A proline sits in a surface loop of the propanediol dehydratase medium subunit from Actinomycetes, with aspartates to either side and a leucine just beyond. This loop, together with the neighbouring strands and helix, formed the site for a nanobody. All structures and outcomes described here were computed, so each shift in binding is a prediction and none was measured.

The target sequence was: MTGPGERPAVLVHRQRGAPPEVLREVCAGVEEEGVPVEVVDAPDGLTATALAHAAAQASRLEVGIGVDAAGATAVHHAKLPVDRPPATGRAEATAPDRRRIGRTGARVVKNLPLD

The starting nanobody was: QLQLVESGGGLVQAGGSMRLSCAASGSIRSIFSGWHRQAPGKQRELVAAIYGDGTYYDDSVKGRFTISRDNTKNTVYLQMNSLKVEDTAVYYCARFAVGDSSTYYWGQGTQVTVSS

A model of the two together, with the target as the first chain:
């Protein structure tokens, strides 16, 4: 039995001010691939890539997504160097592109060893 | 509650080195330990951080500053080498706590002055 926040999930670390529409599309992309997602508040002053890497390190699935205050996004894995995110998205990306970022996060989970 | 105490600031000549310390008292689970600075007439800016297992630096200090942590002393350090006049600022340490109302905890600040 696990409570909220204790189950394996892709973690989304989002800065204060992250646009709700970006979060909505990213989370939907993860969920449509059948992978759980949780959103966690993050400190200011970091890039989406840094947010994603820290999220991946906190995730039991070892995959994280960062969303900065401008709406830029990144997907990361706990075992990768911080400067090598598997995917990124611009703040001005379209809704389909934001959805694709979420799907990419879920697909990284599916292609890597679990545990 | 968490209290942060900075030390180590002062006056230093350009090209010199200085080490700042930030000791935490109290209990907090934090995924973020950072050093920020605020120069006269400017906004407070993140200079260096430990976030998760990674370290992150502003481009203006990369290669010159090093953040580190000693968990046994609950202390975070900022080693500043090759100091420039532009590094003159009040330096603040911070922790970020996640919860119902996610919150920064700040130290009091310590002045670093770099003379030419």
């Amino acid at each position: 039995m696990t409570g909220p926040g204790e189950r394996p999930a892709v973690l989304v670390h989002r800065q204060r001010g992250a646009p709700p529409e970006v979060l909505r599309e990213v989370c939907a992309g993860v969920e449509e691939e059948g992978v759980p997602v949780e959103v966690v508040d993050a400190p200011d002053g970091l890039t989406a890539t840094a947010l994603a890497h820290a999220a991946a390190q906190a995730s039991r699935l070892e995959v994280g997504i960062g969303v900065d205050a401008a709406g830029a996004t990144a997907v990361h894995h706990a075992k990768l160097p911080v400067d090598r995110p598997p995917a990124t998205g611009r703040a001005e990306a379209t809704a389909p592109d934001r959805r694709r970022i979420g799907r990419t996060g879920a697909r990284v989970v599916k292609n890597l060893p679990l545990d | 509650q968490l209290q942060l105490v900075e030390s180590g600031g002062g006056l230093v000549q350009a090209g010199g080195s200085m080490r700042l310390s930030c000791a935490a008292s109290g209990s907090i689970r934090s995924i973020f330990s950072g050093w920020h600075r605020q120069a006269p007439g400017k906004q407070r800016e993140l200079v260096a951080a430990i976030y998760g297992d990674g370290t992150y630096y502003d481009d203006s200090v990369k290669g010159r500053f090093t953040i580190s942590r000693d968990n046994t002393k609950n202390t975070v350090y900022l080693q500043m080498n090759s100091l420039k006049v532009e590094d003159t600022a009040v330096y603040y340490c911070a922790r970020f706590a996640v919860g119902d109302s996610s919150t920064y905890y700040w130290g009091q600040g310590t002045q670093v002055t770099v003379s030419s």

Initially, the binder's F32 (CDR1), Y51 (CDR2), F96 and Y104 (both CDR3) surrounded that proline, target P43. Binder Y56 lay against target L46 and A50, while the binder's own L46, a framework residue, met target G45 and L46.

The first step changed the binder from D to G at position 53 and Y to W at position 56, and predicted affinity was lower. D53 had rested against target Q57 and made a backbone hydrogen bond with it, whereas glycine held no lasting contact. The larger W56 kept target L46 but lost A50. Either loss in CDR2 could have been responsible, and neither change was kept.

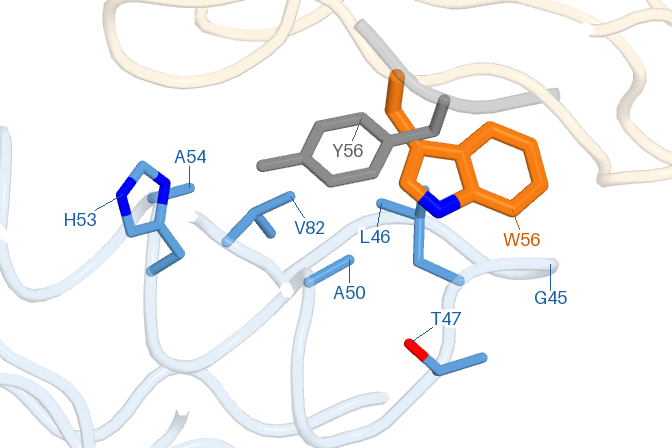
Y to W at position 56 near target L46 and A50, with the old side chain gray, the new one orange and target residues blue. These views use one predicted model apiece and draw its polar contacts as dashes; only those that persist from model to model count as bonds in the text.

Next came S to D at position 102 and Y to K at position 104, a pair that ranked far worse. In CDR3, S102 had hydrogen-bonded to target D41, and Y104 had covered target P43 while bonding to the backbone of D44. The variant could not be placed reliably. Plausibly, the new carboxylate repelled target D41, or flexible lysine was a poor substitute for a ring against proline.

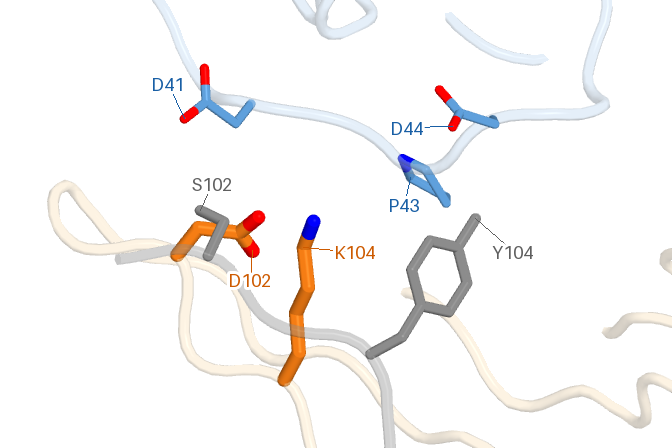
S to D at position 102 and Y to K at position 104, with target D41, P43 and D44.

Changing Y to L at position 56 and Y to H at position 104 was predicted to weaken binding. L56 only grazed target L46 and A50, where tyrosine had packed. H104 stayed on target P43 but lost the bond to D44, and the framework contact with the loop also disappeared. The shorter side chains may have lacked the necessary reach.

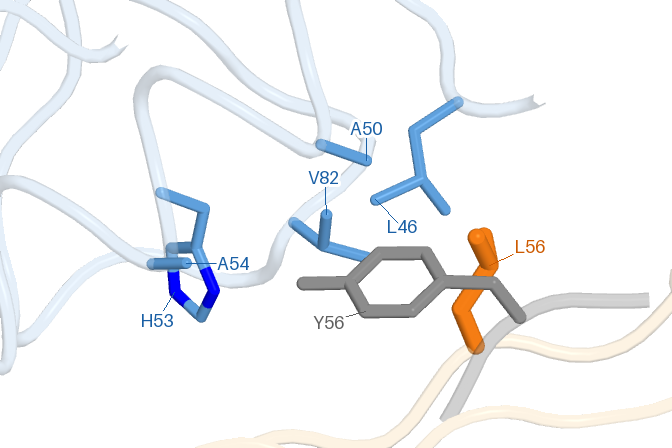
Y to L at position 56, with target L46, A50 and H53.

With F to M at position 32 and F to S at position 96, predicted affinity was much lower. F32 had lain on target P43 and L46, and F96 along target D41 to P43. No dependable arrangement emerged for the variant, which suggests that one or both rings helped to seat the loop.

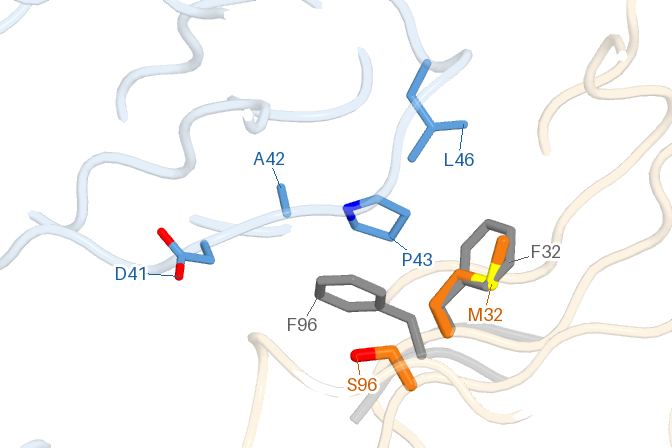
F to S at position 96 and F to M at position 32, with target D41, A42, P43 and L46.

A step combining Y to N at position 51 and Y to Q at position 56 ranked far worse. Y51 had hydrogen-bonded to target H13 and spanned the nonpolar patch of P43, L46, A50, L51 and A54, part of which binder Y56 shared. Small polar amides would probably cover this patch poorly, although the model was too uncertain to show their contacts. The starting design remained the best so far.

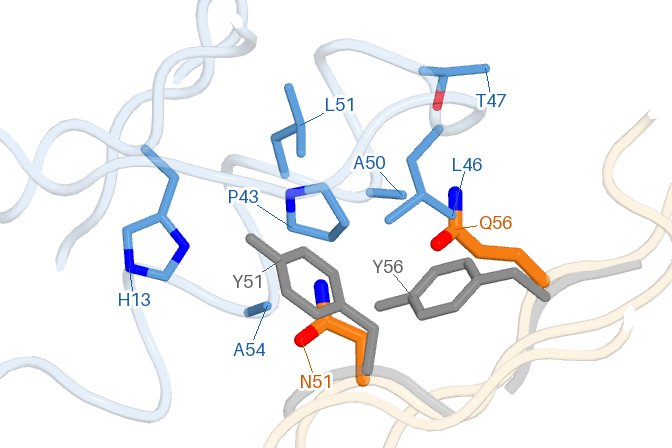
Y to N at position 51 and Y to Q at position 56, overlaid on the earlier pose, with target H13, P43, L46 and A50.

Changing F to W at position 32 and Y to W at position 104 gave higher predicted affinity. W32 retained target P43 and L46 and extended to H13, A42 and A54, while W104 stayed on target P43 without the bond to D44. The binder shifted: its R29 formed a salt bridge with target E6, its Y51 traded the hydrogen bond to target H13 for packing on H13 and V40, and its framework contact lapsed. Broader coverage by the indole rings was a likely benefit, though their separate effects were unknown. Both were carried forward.

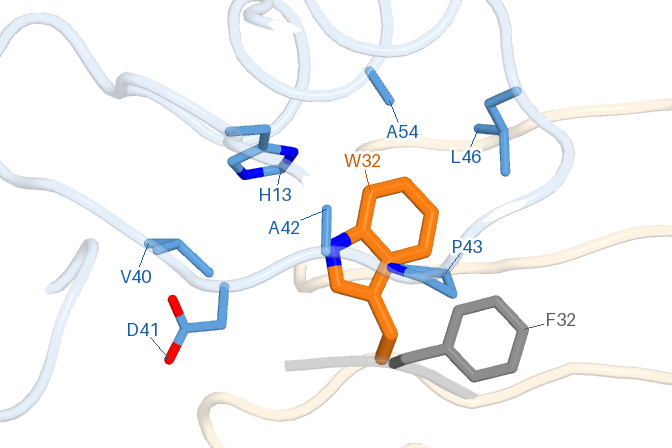
F to W at position 32, with the old binder overlaid on the new pose beside target H13, A42, P43, L46 and A54.

On this background, Y to L at position 56 and F to V at position 96 were predicted to weaken binding greatly. Y56 had still covered target L46 and A50, and F96 target D41 to P43, but the variant had no trustworthy placement. Since both replacements were nonpolar, hydrophobicity alone seemed insufficient at one or both positions.

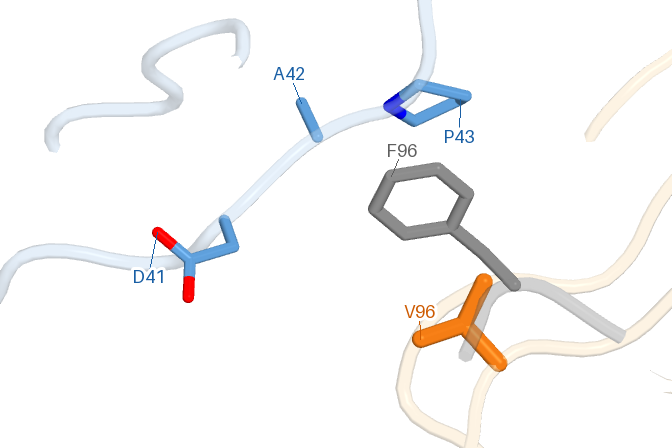
F to V at position 96, overlaid on the earlier pose, with target D41, A42 and P43.

Y to F at position 56 and S to N at position 101 left predicted affinity about the same. Like tyrosine, F56 lay against target L46 and A50, suggesting that the ring mattered more than its hydroxyl. N101 merely brushed target R16, with which S101 had made a backbone hydrogen bond. Neither change was adopted.

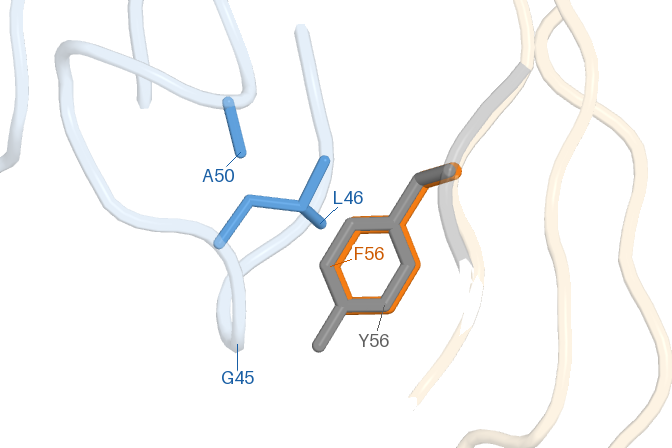
Y to F at position 56, with target G45, L46 and A50.

The variant with W to S at position 32 and S to I at position 102 ranked far worse. W32 had bridged the target's strand, loop and helix, whereas S102 had only skimmed target R16. Removing the indole was therefore the likelier cause, but the changes were not separated and the new contacts could not be modelled with confidence.

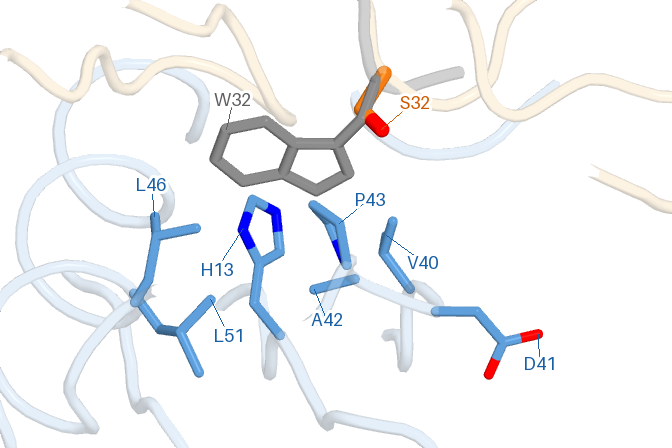
W to S at position 32, overlaid on the earlier pose, with target H13, A42, P43 and L46.

After Y to R at position 51 and D to E at position 100, predicted affinity was much lower. Y51 had touched target H13, V40 and A58; arginine kept only H13, to which it hydrogen-bonded. E100 lost the backbone hydrogen bond that D100 had made with target R16, and the salt bridge to target E6 also went. The new polar contact apparently could not repay these losses.

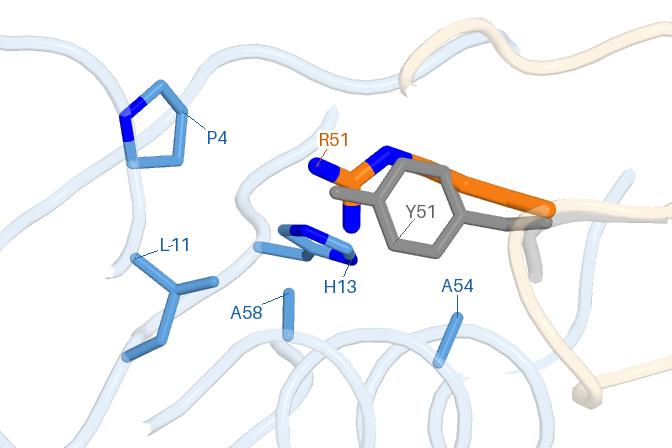
Y to R at position 51, with the old binder overlaid on the new pose beside target H13, A54 and A58.

Pairing Y to W at position 56 with W to N at position 104 was predicted to weaken binding sharply. W56 again held target L46 without A50, and N104 left target P43. Binder F96 lost target D41 and A42, and binder W32 lost target L46 while gaining a hydrogen bond to H13. The aromatic enclosure of the loop appeared to have loosened beyond the changed positions.

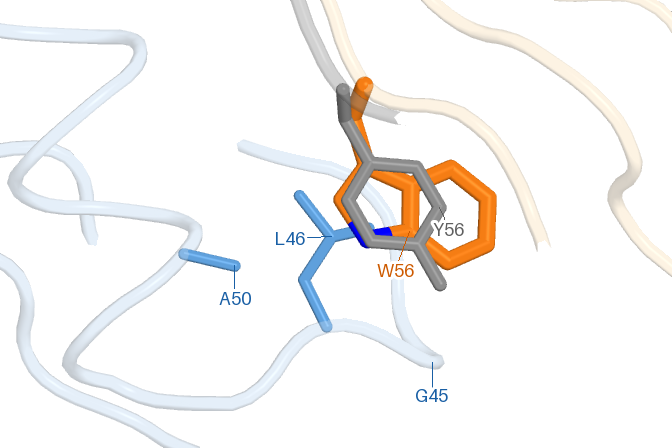
Y to W at position 56, with target G45, L46 and A50.

F to Y at position 96 and V to W at position 98 ranked about level with the best design so far. Y96 preserved the packing along target D41 to P43 and bonded to the backbone of A42. Where valine had met only target D41, W98 hydrogen-bonded to it and also reached Q15 and R16. These richer contacts did not explain the unchanged ranking, and the pair was set aside.

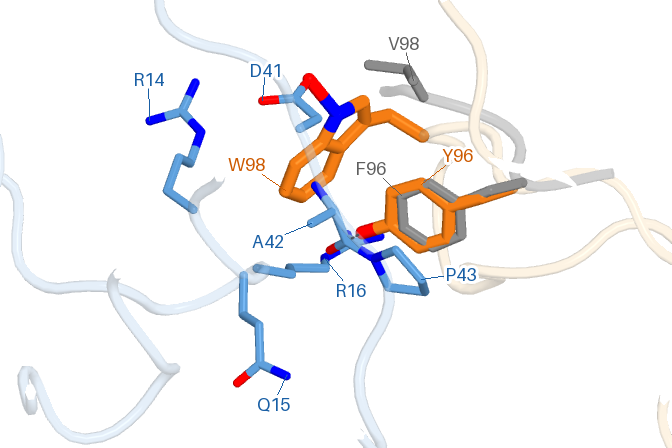
F to Y at position 96 and V to W at position 98, with target Q15, R16, D41, A42 and P43.

The next step, S to T at position 33 and G to L at position 52, was predicted to strengthen binding. Neither residue at position 33 made persistent contact, but L52 reached target A58, which glycine had not. The framework regained target L46, while binder Y51 left target H13 and A58 and the salt bridge to target E6 was lost. Nonpolar packing on the helix may have helped, though an indirect effect of threonine remained possible. Both changes were kept.

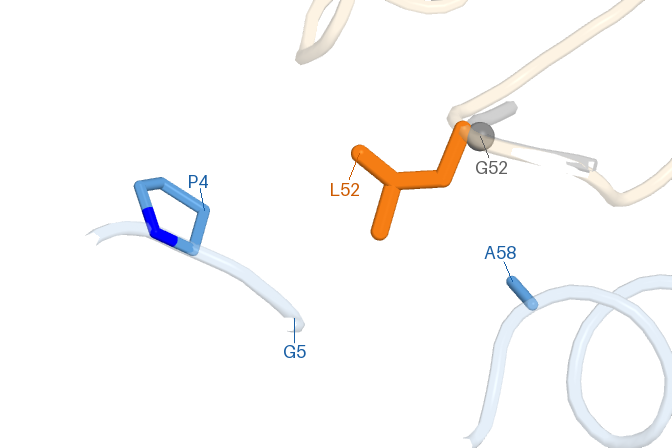
G to L at position 52, with target P4, G5 and A58.

G to L at position 54 with S to Y at position 102 ranked far worse. Glycine had lightly touched the target helix, whereas L54 pressed on target A50, H53, A54 and V82. Y102 went beyond serine's contact with target R16 to hydrogen-bond with R14 and D41. The binder moved, its W32 losing target H13 and A42 and its Y51 losing target V40. The added bulk may have strained the fit, but the contacts alone gave no clear explanation.

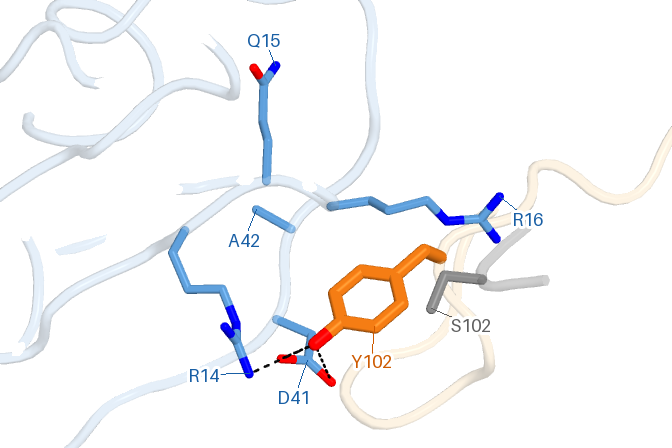
S to Y at position 102, with target R14, Q15, R16 and D41.

For G to I at position 54 and T to L at position 55, predicted affinity was lower. I54 lay against target H53, A54 and Q57, but L55 gave up the backbone hydrogen bond between T55 and target Q57, and the binder shifted with much the same side effects as before. That lost bond, or a branched side chain crowding the helix, could have been the cost.

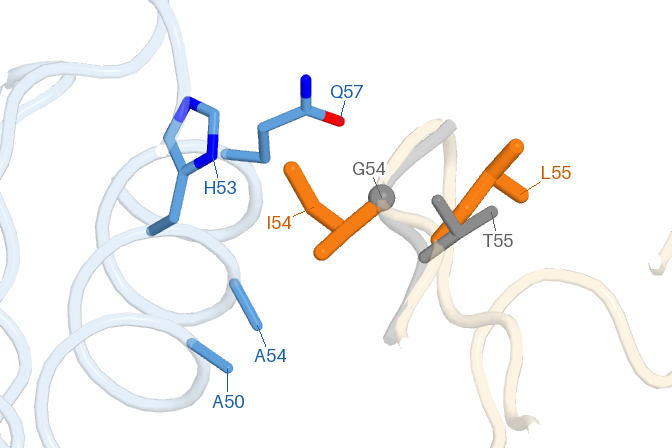
G to I at position 54 and T to L at position 55, with the old binder overlaid on the new pose beside target H53, A54 and Q57.

Changing G to S at position 54 and V to R at position 98 gave higher predicted affinity. Unlike glycine, S54 hydrogen-bonded to target H53 and the backbone of A54. R98 kept valine's contact with target D41, bonded to its backbone and reached V40. The binder shifted here too, and its W32 and Y51 lost the same contacts as in the preceding two steps, so those losses alone were unlikely to explain the earlier results. The new hydrogen bonds may have made the difference, and both changes were retained.

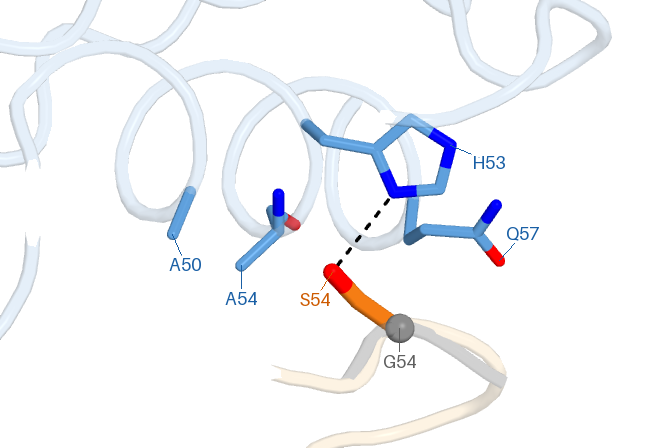
G to S at position 54, with the old binder overlaid on the new pose beside target A50, H53, A54 and Q57.

This design, carrying W32, T33, L52, S54, R98 and W104, was the best overall. It ranked far better than the start, and its interface was modelled with confidence.

Its sequence was: QLQLVESGGGLVQAGGSMRLSCAASGSIRSIWTGWHRQAPGKQRELVAAIYLDSTYYDDSVKGRFTISRDNTKNTVYLQMNSLKVEDTAVYYCARFARGDSSTWYWGQGTQVTVSS

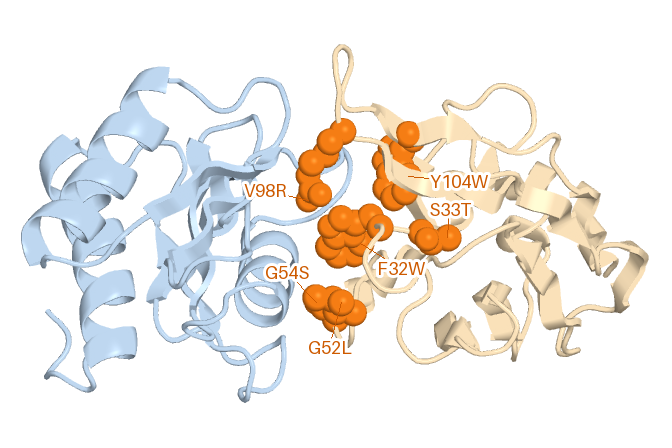
The final complex, with the target pale blue, the binder pale orange and the side chains that differ from the start as orange spheres.

Taken together, the predictions favoured aromatic rings around target P43 and L46: tryptophan at binder positions 32 and 104, and phenylalanine or tyrosine at 56 and 96. Along the target helix they favoured binder Y51, a nonpolar L52 and a small hydrogen-bonding S54, and beside target D41 they favoured binder R98 and S102. They disfavoured designs that replaced the rings with smaller or charged side chains, or that carried tryptophan at 56, a bulky aliphatic residue at 54, or aspartate, isoleucine or tyrosine at 102. Because the changes came in pairs, these positional preferences remain inferences, and added contacts did not by themselves ensure higher predicted affinity.